Reading a Minibinder Interface on a YgiT-Type Zinc Finger Protein

One tyrosine, on a helix of the target, stands out at this site: several oil-loving side chains of the binder gather around its ring, with lysines and glutamates close by. The target is a bacterial YgiT-type zinc finger domain-containing protein, and the binder is an 88-residue minibinder. Nothing here was measured in a laboratory; the structures and the effects on binding are all computed predictions.

Target sequence: MKHEKCEYCDGVVEQAVRRVPFRYKKETIYVDNVPVRVCRRCGEIYYEAEVYKKLEKIAANRTQIKSKVTFPLADYRMADTQ
Starting binder sequence: GESNRLNVRLRRDGGFWEIDKVEGNAAPPKDLRVPANEDTVDIDAIEDAVRAAFPGFEIIEDYVANPQHKAESAFALPQTLLFTLRRR

The two are predicted to dock like this:
């Protein structure tokens, strides 16, 4: 009935709630609190189609997103230069 | 049961979504080729193609898989769709 086996490996797929990066029209956002299924062994993430369609709607209306995440940006050369 | 259900997997290959695997007691898969969009997964168009390829069946579940084992998977479009079909 529900998807329980990974399509890539022989791992077990389990329900989870995750923050996911979501690519839409060559842009990526993060979406928090997304209900997913995830393989315990290889980490492959599965979205129900309705969840995926909602992610697309969220991404299509990105101007309404108020929160942001930030990540440090390093340069591979920084350890070797002053 | 198994006799009235199919599990159908589609993979993106060469710019098209195509049937990769069918499990269950069913007629052979048909020529399903849906142009793949670089910007989105067009689930509604693919669902329509699946319905046309398996007449007499209804889609009861579908999933979009995003393989995490590849280095770019977190920022790439999904390449696998999974459908569970049930005979009407």
């Amino acid at each position: 009935m529900k998807h329980e086996k990974c399509e890539y490996c022989d791992g077990v797929v389990e329900q989870a709630v995750r923050r996911v990066p979501f690519r839409y029209k060559k842009e990526t956002i993060y979406v928090d609190n997304v209900p997913v299924r995830v393989c315990r062994r290889c980490g492959e993430i599965y979205y129900e189609a309705e969840v995926y369609k909602k992610l697309e709607k969220i991404a299509a209306n990105r101007t309404q997103i108020k929160s942001k995440v930030t990540f440090p940006l390093a340069d591979y050369r920084m350890a070797d230069t002053q | 049961g198994e006799s009235n259900r199919l599990n159908v997997r589609l993979r993106r290959d060469g710019g098209f979504w195509e049937i990769d695997k069918v499990e269950g007691n069913a007629a052979p898969p048909k020529d399903l080729r849906v142009p793949a969009n670089e910007d989105t997964v067009d689930i509604d168009a693919i669902e329509d193609a699946v319905r046309a390829a398996f007449p007499g069946f209804e889609i009861i579940e579908d999933y979009v898989a995003n393989p995490q084992h590849k280095a770019e998977s977190a920022f790439a479009l999904p390449q696998t769709l999974l459908f569970t079909l049930r005979r009407r």

That tyrosine is the target's Y52. In the starting design, binder residues V41, I43, V64 and P78 pack against it. Beside it, binder D44 and E47 form salt bridges with target K53. Binder strand residues D62, V64 and N66 pair backbone to backbone with target A49, Y47 and I45. Farther out, binder R9 forms a salt bridge with target E7, and binder D39 lies against target K25. Each variant below changes the best design so far, and the reader can guess before reading on.

What happens with E38L + E61S? Both glutamates are at the edge of the interface: E38, in a loop, comes near target K26, and E61, on a strand, comes near target M1 and K2, neither closely.

Prediction: no clear change, so the starting design stays the best. Neither L38 nor S61 keeps a steady contact with the target. The old touches were probably too slight for their loss to matter.

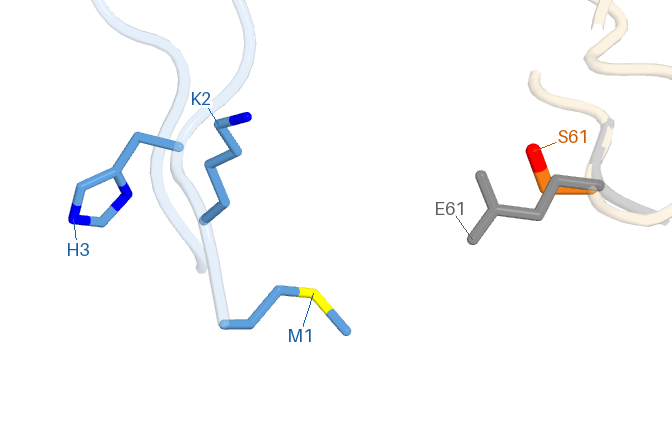
Close-up of E61S, with the old side chain in gray, the new one in orange and target residues M1, K2 and H3 in blue. The close-ups each come from a single predicted structure, whose polar contacts are dashed; some don't hold up in repeat predictions, and the text doesn't count them.

What does D62A do? D62 is on the binder strand that pairs with the target. Its backbone bonds to the backbone of target A49, and its side chain rests on the same alanine.

Prediction: the variant scores above the starting design, and D62A is carried forward. A62 keeps the backbone bond but loses the side-chain packing. A likely reason is that a small, nonpolar residue suits a place beside an alanine better than a charged one.

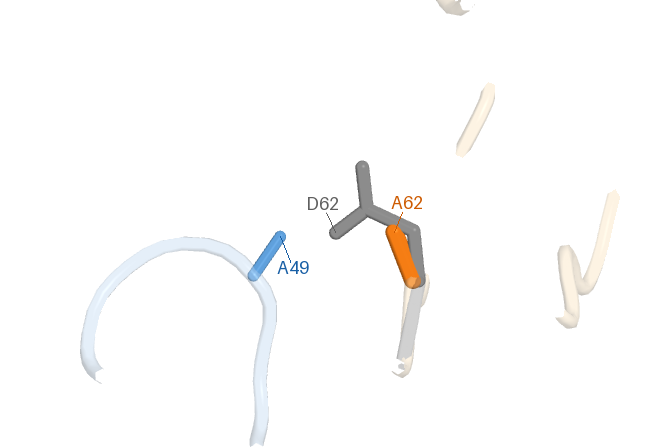
Close-up of D62A with target residue A49.

Can a loop acid grow by one carbon, as in D39E? D39 pairs through its backbone with target K25 and packs against that lysine.

Prediction: predicted affinity is about level, and the best design so far is unchanged. E39 makes the same contacts. Both side chains carry a negative charge near lysines, which may be why they are interchangeable here.

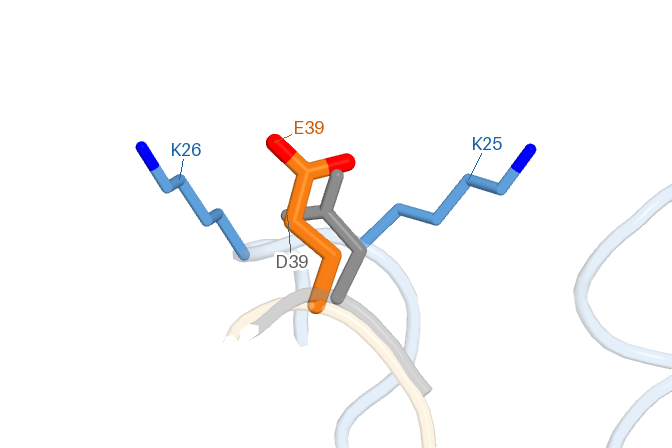
Close-up of D39E with target residues K25 and K26.

How does Q68L fare? Q68 is a loop residue whose side chain packs on target I45.

Prediction: the score hardly moves, and Q68 stays. L68 leaves I45 and only grazes target E44, while binder T40 picks up packing on target Y24. Leucine is greasier than glutamine, but here it finds no greasy partner, which may be why nothing is gained.

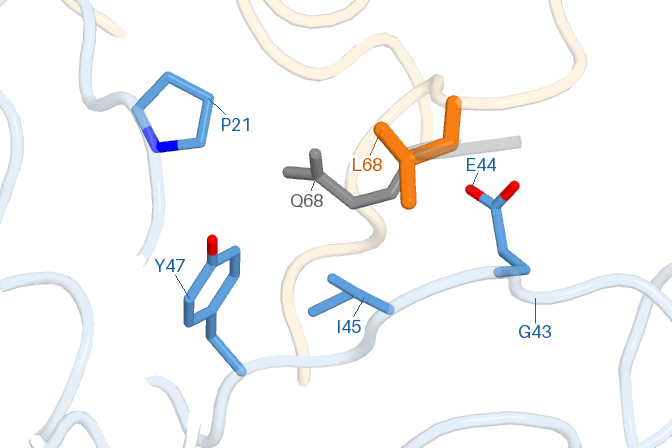
Close-up of Q68L with target residues P21, G43, E44, I45 and Y47.

Now two neighbors on the pairing strand change together: Y63E + V64F. Y63 packs on target H3, R37, Y47 and E48. V64 bonds backbone to backbone with target Y47 and packs on Y52. What should be expected?

Prediction: the effect is strongly negative, and neither substitution is kept. Yet the contacts look respectable: E63 gains a salt bridge with target R37, and F64 keeps its backbone bond and reaches A49 as well as Y52. One possible cost is placing a negative charge beside target E48, but the pair does not show which substitution does the harm.

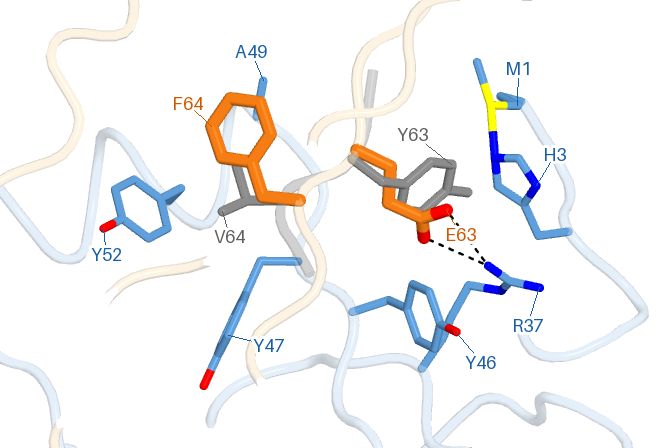
Close-up of Y63E and V64F with target residues M1, H3, R37, Y46, Y47, A49 and Y52.

What if only position 64 changes, by V64M? The valine is the same one, bonded through its backbone to target Y47 and packed on Y52.

Prediction: this variant also scores far below the best design so far, so V64 remains. M64 keeps both contacts, but binder I43 loses its packing on Y52. Methionine, like phenylalanine, is larger than valine, so the space here may be too tight for a bigger side chain.

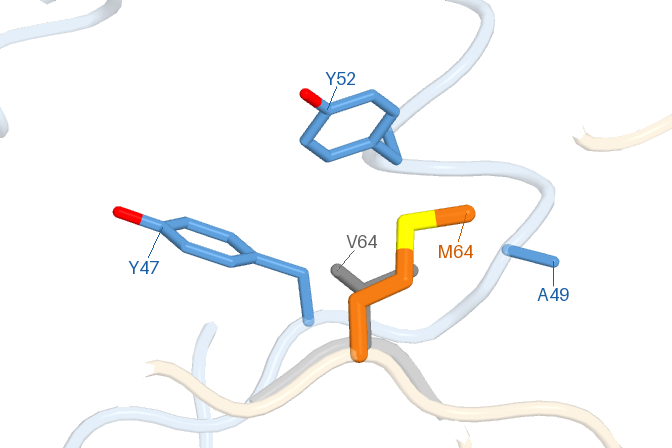
Close-up of V64M with target residues Y47, A49 and Y52.

Does a positive charge suit position 77, in L77K? L77 is in a loop and lies loosely near target R23 and Y52.

Prediction: no clear difference, and L77 stays. K77 remains loosely near R23 only. Nearby contacts reshuffle: binder V41 gains a backbone hydrogen bond to target E56, while D39 loses its backbone pairing with K25 and Q68 its packing on I45. These gains and losses may roughly cancel.

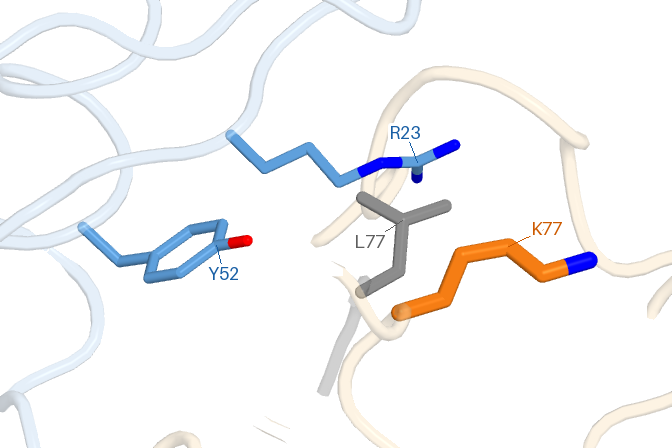
Close-up of L77K with target residues R23 and Y52.

What about A65V + L77T? A65, on the pairing strand, packs on target Y46; L77 is the loosely placed loop leucine again.

Prediction: about even, and neither substitution is adopted. V65 still packs on Y46, and T77 stays loosely near R23. Since the direct contacts barely change, a flat result is unsurprising, though opposing effects could be hidden in the pair.

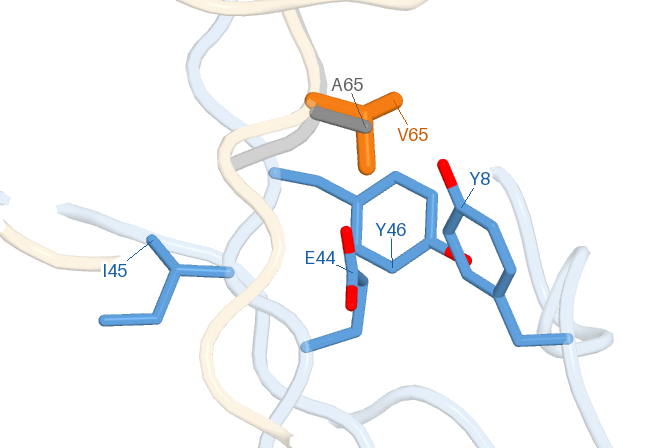
Close-up of A65V with target residues Y8, E44, I45 and Y46.

Is a charge acceptable at position 66, in N66D? N66 bonds backbone to backbone with target I45, and its side chain packs on Y47.

Prediction: predicted affinity neither rises nor falls clearly, and N66 stays. D66 keeps both contacts, and elsewhere binder E38 gains a salt bridge with target K26. Aspartate is nearly the same size as asparagine, which may explain why the fit is preserved.

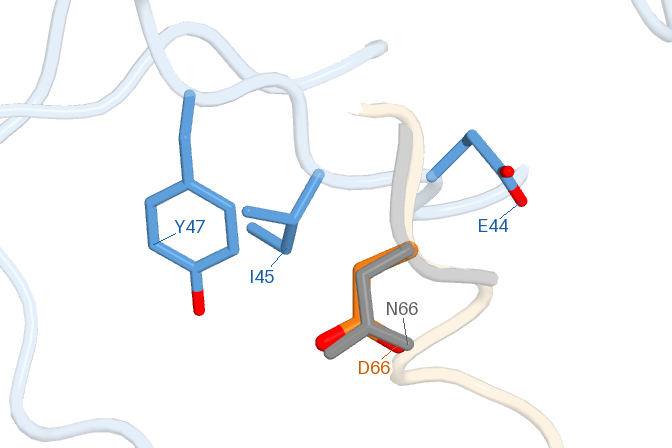
Close-up of N66D with target residues E44, I45 and Y47.

And a longer, uncharged side chain at the same place, N66Q? The starting contacts are again the backbone bond to I45 and packing on Y47.

Prediction: predicted affinity increases, and N66Q joins D62A in the best design so far. Q66 keeps both contacts. Binder Y63 gains packing on target Y46, while binder T80 loses a hydrogen bond to target Y8. The extra length without a charge may help, but the contacts do not settle the matter.

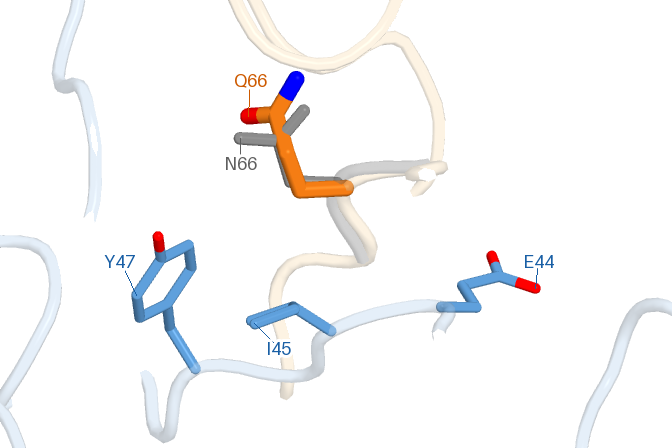
Close-up of N66Q with target residues E44, I45 and Y47.

Would D31S matter? D31 is in a loop and has no steady contact with the target.

Prediction: the variant scores level with the best design so far, and D31 stays. S31 touches nothing on the target either, although binder E61 now packs on M1. A residue this far from the target probably has little direct influence.

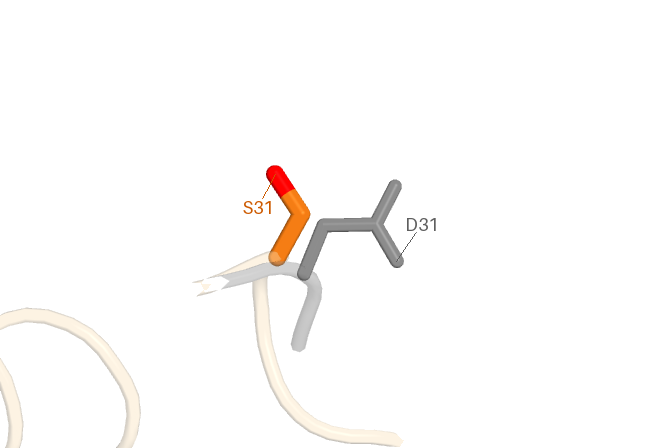
Close-up of D31S, with no target residue near enough to be drawn.

Next comes a pair, D39E + I43V. D39 pairs with and packs on target K25. I43, on a helix, packs on target A49, Y52 and K53.

Prediction: the effect is positive, and both substitutions are carried forward. E39 now packs on K26 as well as K25, and binder T40 gains packing on K25. V43 gives up A49 but keeps Y52 and K53. The longer acid may meet the two lysines better, but D39E alone made no clear difference in an earlier background, and I43V has not been tried alone, so credit belongs to the pair.

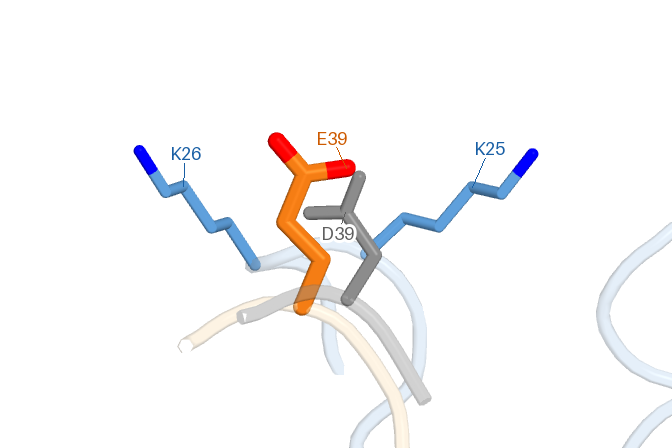
Close-up of D39E with target residues K25 and K26.

How does an aromatic ring do at position 77, in L77Y? In the current best design, L77 lies loosely near target R23.

Prediction: predicted affinity decreases, and L77 stays. Y77 nevertheless packs on R23, and its side chain hydrogen-bonds to the backbone of K25 and K26. These added contacts do not explain the drop; the bulk of the ring may carry a cost they do not show.

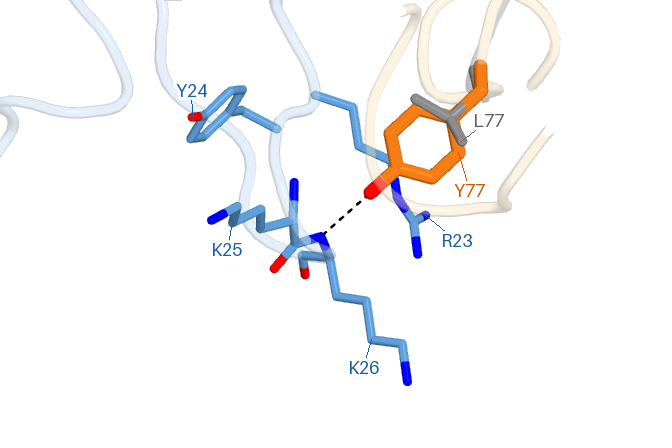
Close-up of L77Y with target residues R23, Y24, K25 and K26.

What does R11K change? R11 is on a strand and only brushes target Y8.

Prediction: no clear effect, and R11 remains. K11 has no steady contact. The positive charge is kept and the lost touch was slight, so little was probably at stake.

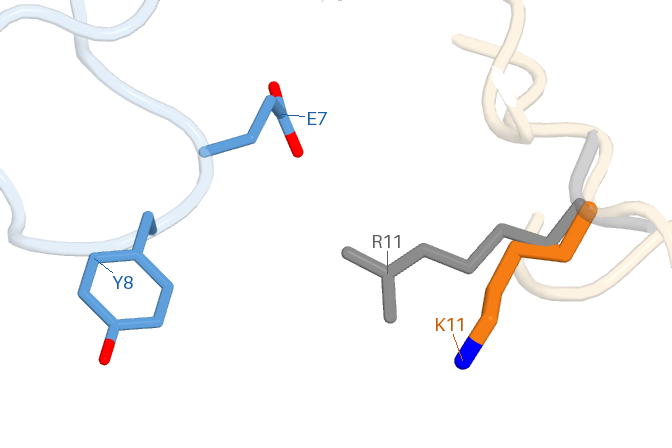
Close-up of R11K with target residues E7 and Y8.

Could A76E make use of a nearby positive charge? A76, in a loop, sits loosely near target R23.

Prediction: the score is about the same, and A76 stays. E76 is no closer to R23 and forms no salt bridge. Opposite charges probably help little unless they actually meet.

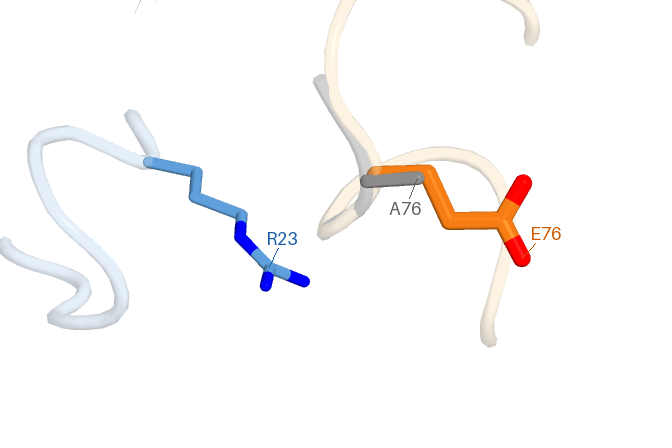
Close-up of A76E with target residue R23.

Lastly, E47R + A62S. E47, on a helix, forms a salt bridge with target K53. A62 bonds through its backbone to target A49.

Prediction: the variant scores below the best design so far, and neither substitution is kept. R47 finds a new partner in target E50 but puts a positive charge close to K53, and binder V43 loses its packing on K53. S62 keeps the backbone bond. Repulsion at K53 is a plausible cause, though the pair does not rule out a cost from the serine.

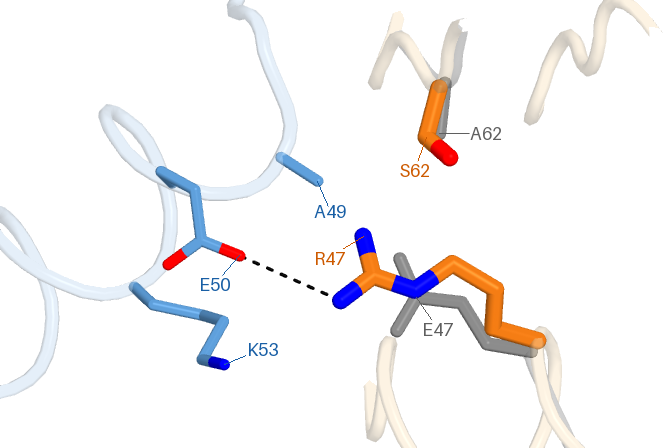
Close-up of E47R and A62S with target residues A49, E50 and K53.

The best design overall therefore carries D39E, I43V, D62A and N66Q, and it is predicted to be far better than the starting design.

Final binder sequence: GESNRLNVRLRRDGGFWEIDKVEGNAAPPKDLRVPANEETVDVDAIEDAVRAAFPGFEIIEAYVAQPQHKAESAFALPQTLLFTLRRR

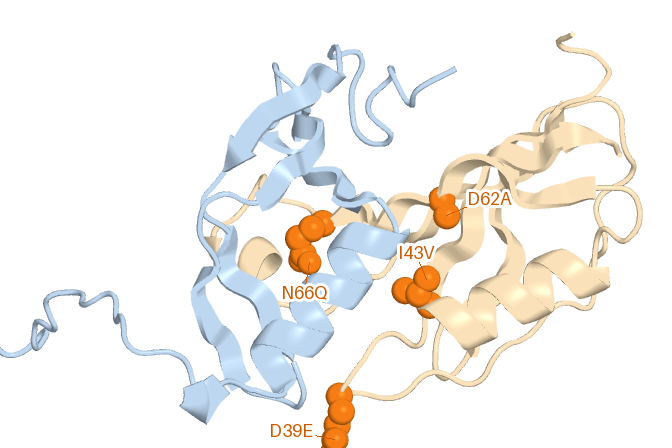
The whole final complex, with the target in pale blue, the binder in pale orange and the side chains that differ from the start as orange spheres.

What does this target want from a binder? The predictions favor a strand, binder residues 62 to 66, paired along target I45, Y47 and A49. On it, position 62 does better with alanine than with aspartate. Position 64 needs valine, since methionine is much worse and phenylalanine failed in a pair. Position 66 accepts asparagine or aspartate but does best with glutamine. Y63 is worth keeping, though its replacement was tried only alongside V64F.

Around Y52, compact nonpolar side chains at 41, 43 and 64 make the contact. Acids at 44 and 47 answer K53, and reversing the charge at 47 looks unwise, though that was tested only in a pair. At 39, either acid suits the lysines. R9 facing E7 and F75 resting on P21, T28 and Y30 complete the contact, but neither was varied. Avoid tyrosine at 77, and expect little from changes at loosely placed positions such as 11, 31 and 76. Above all, a new contact is not proof of a better design: several variants gained contacts and still ranked level or lower.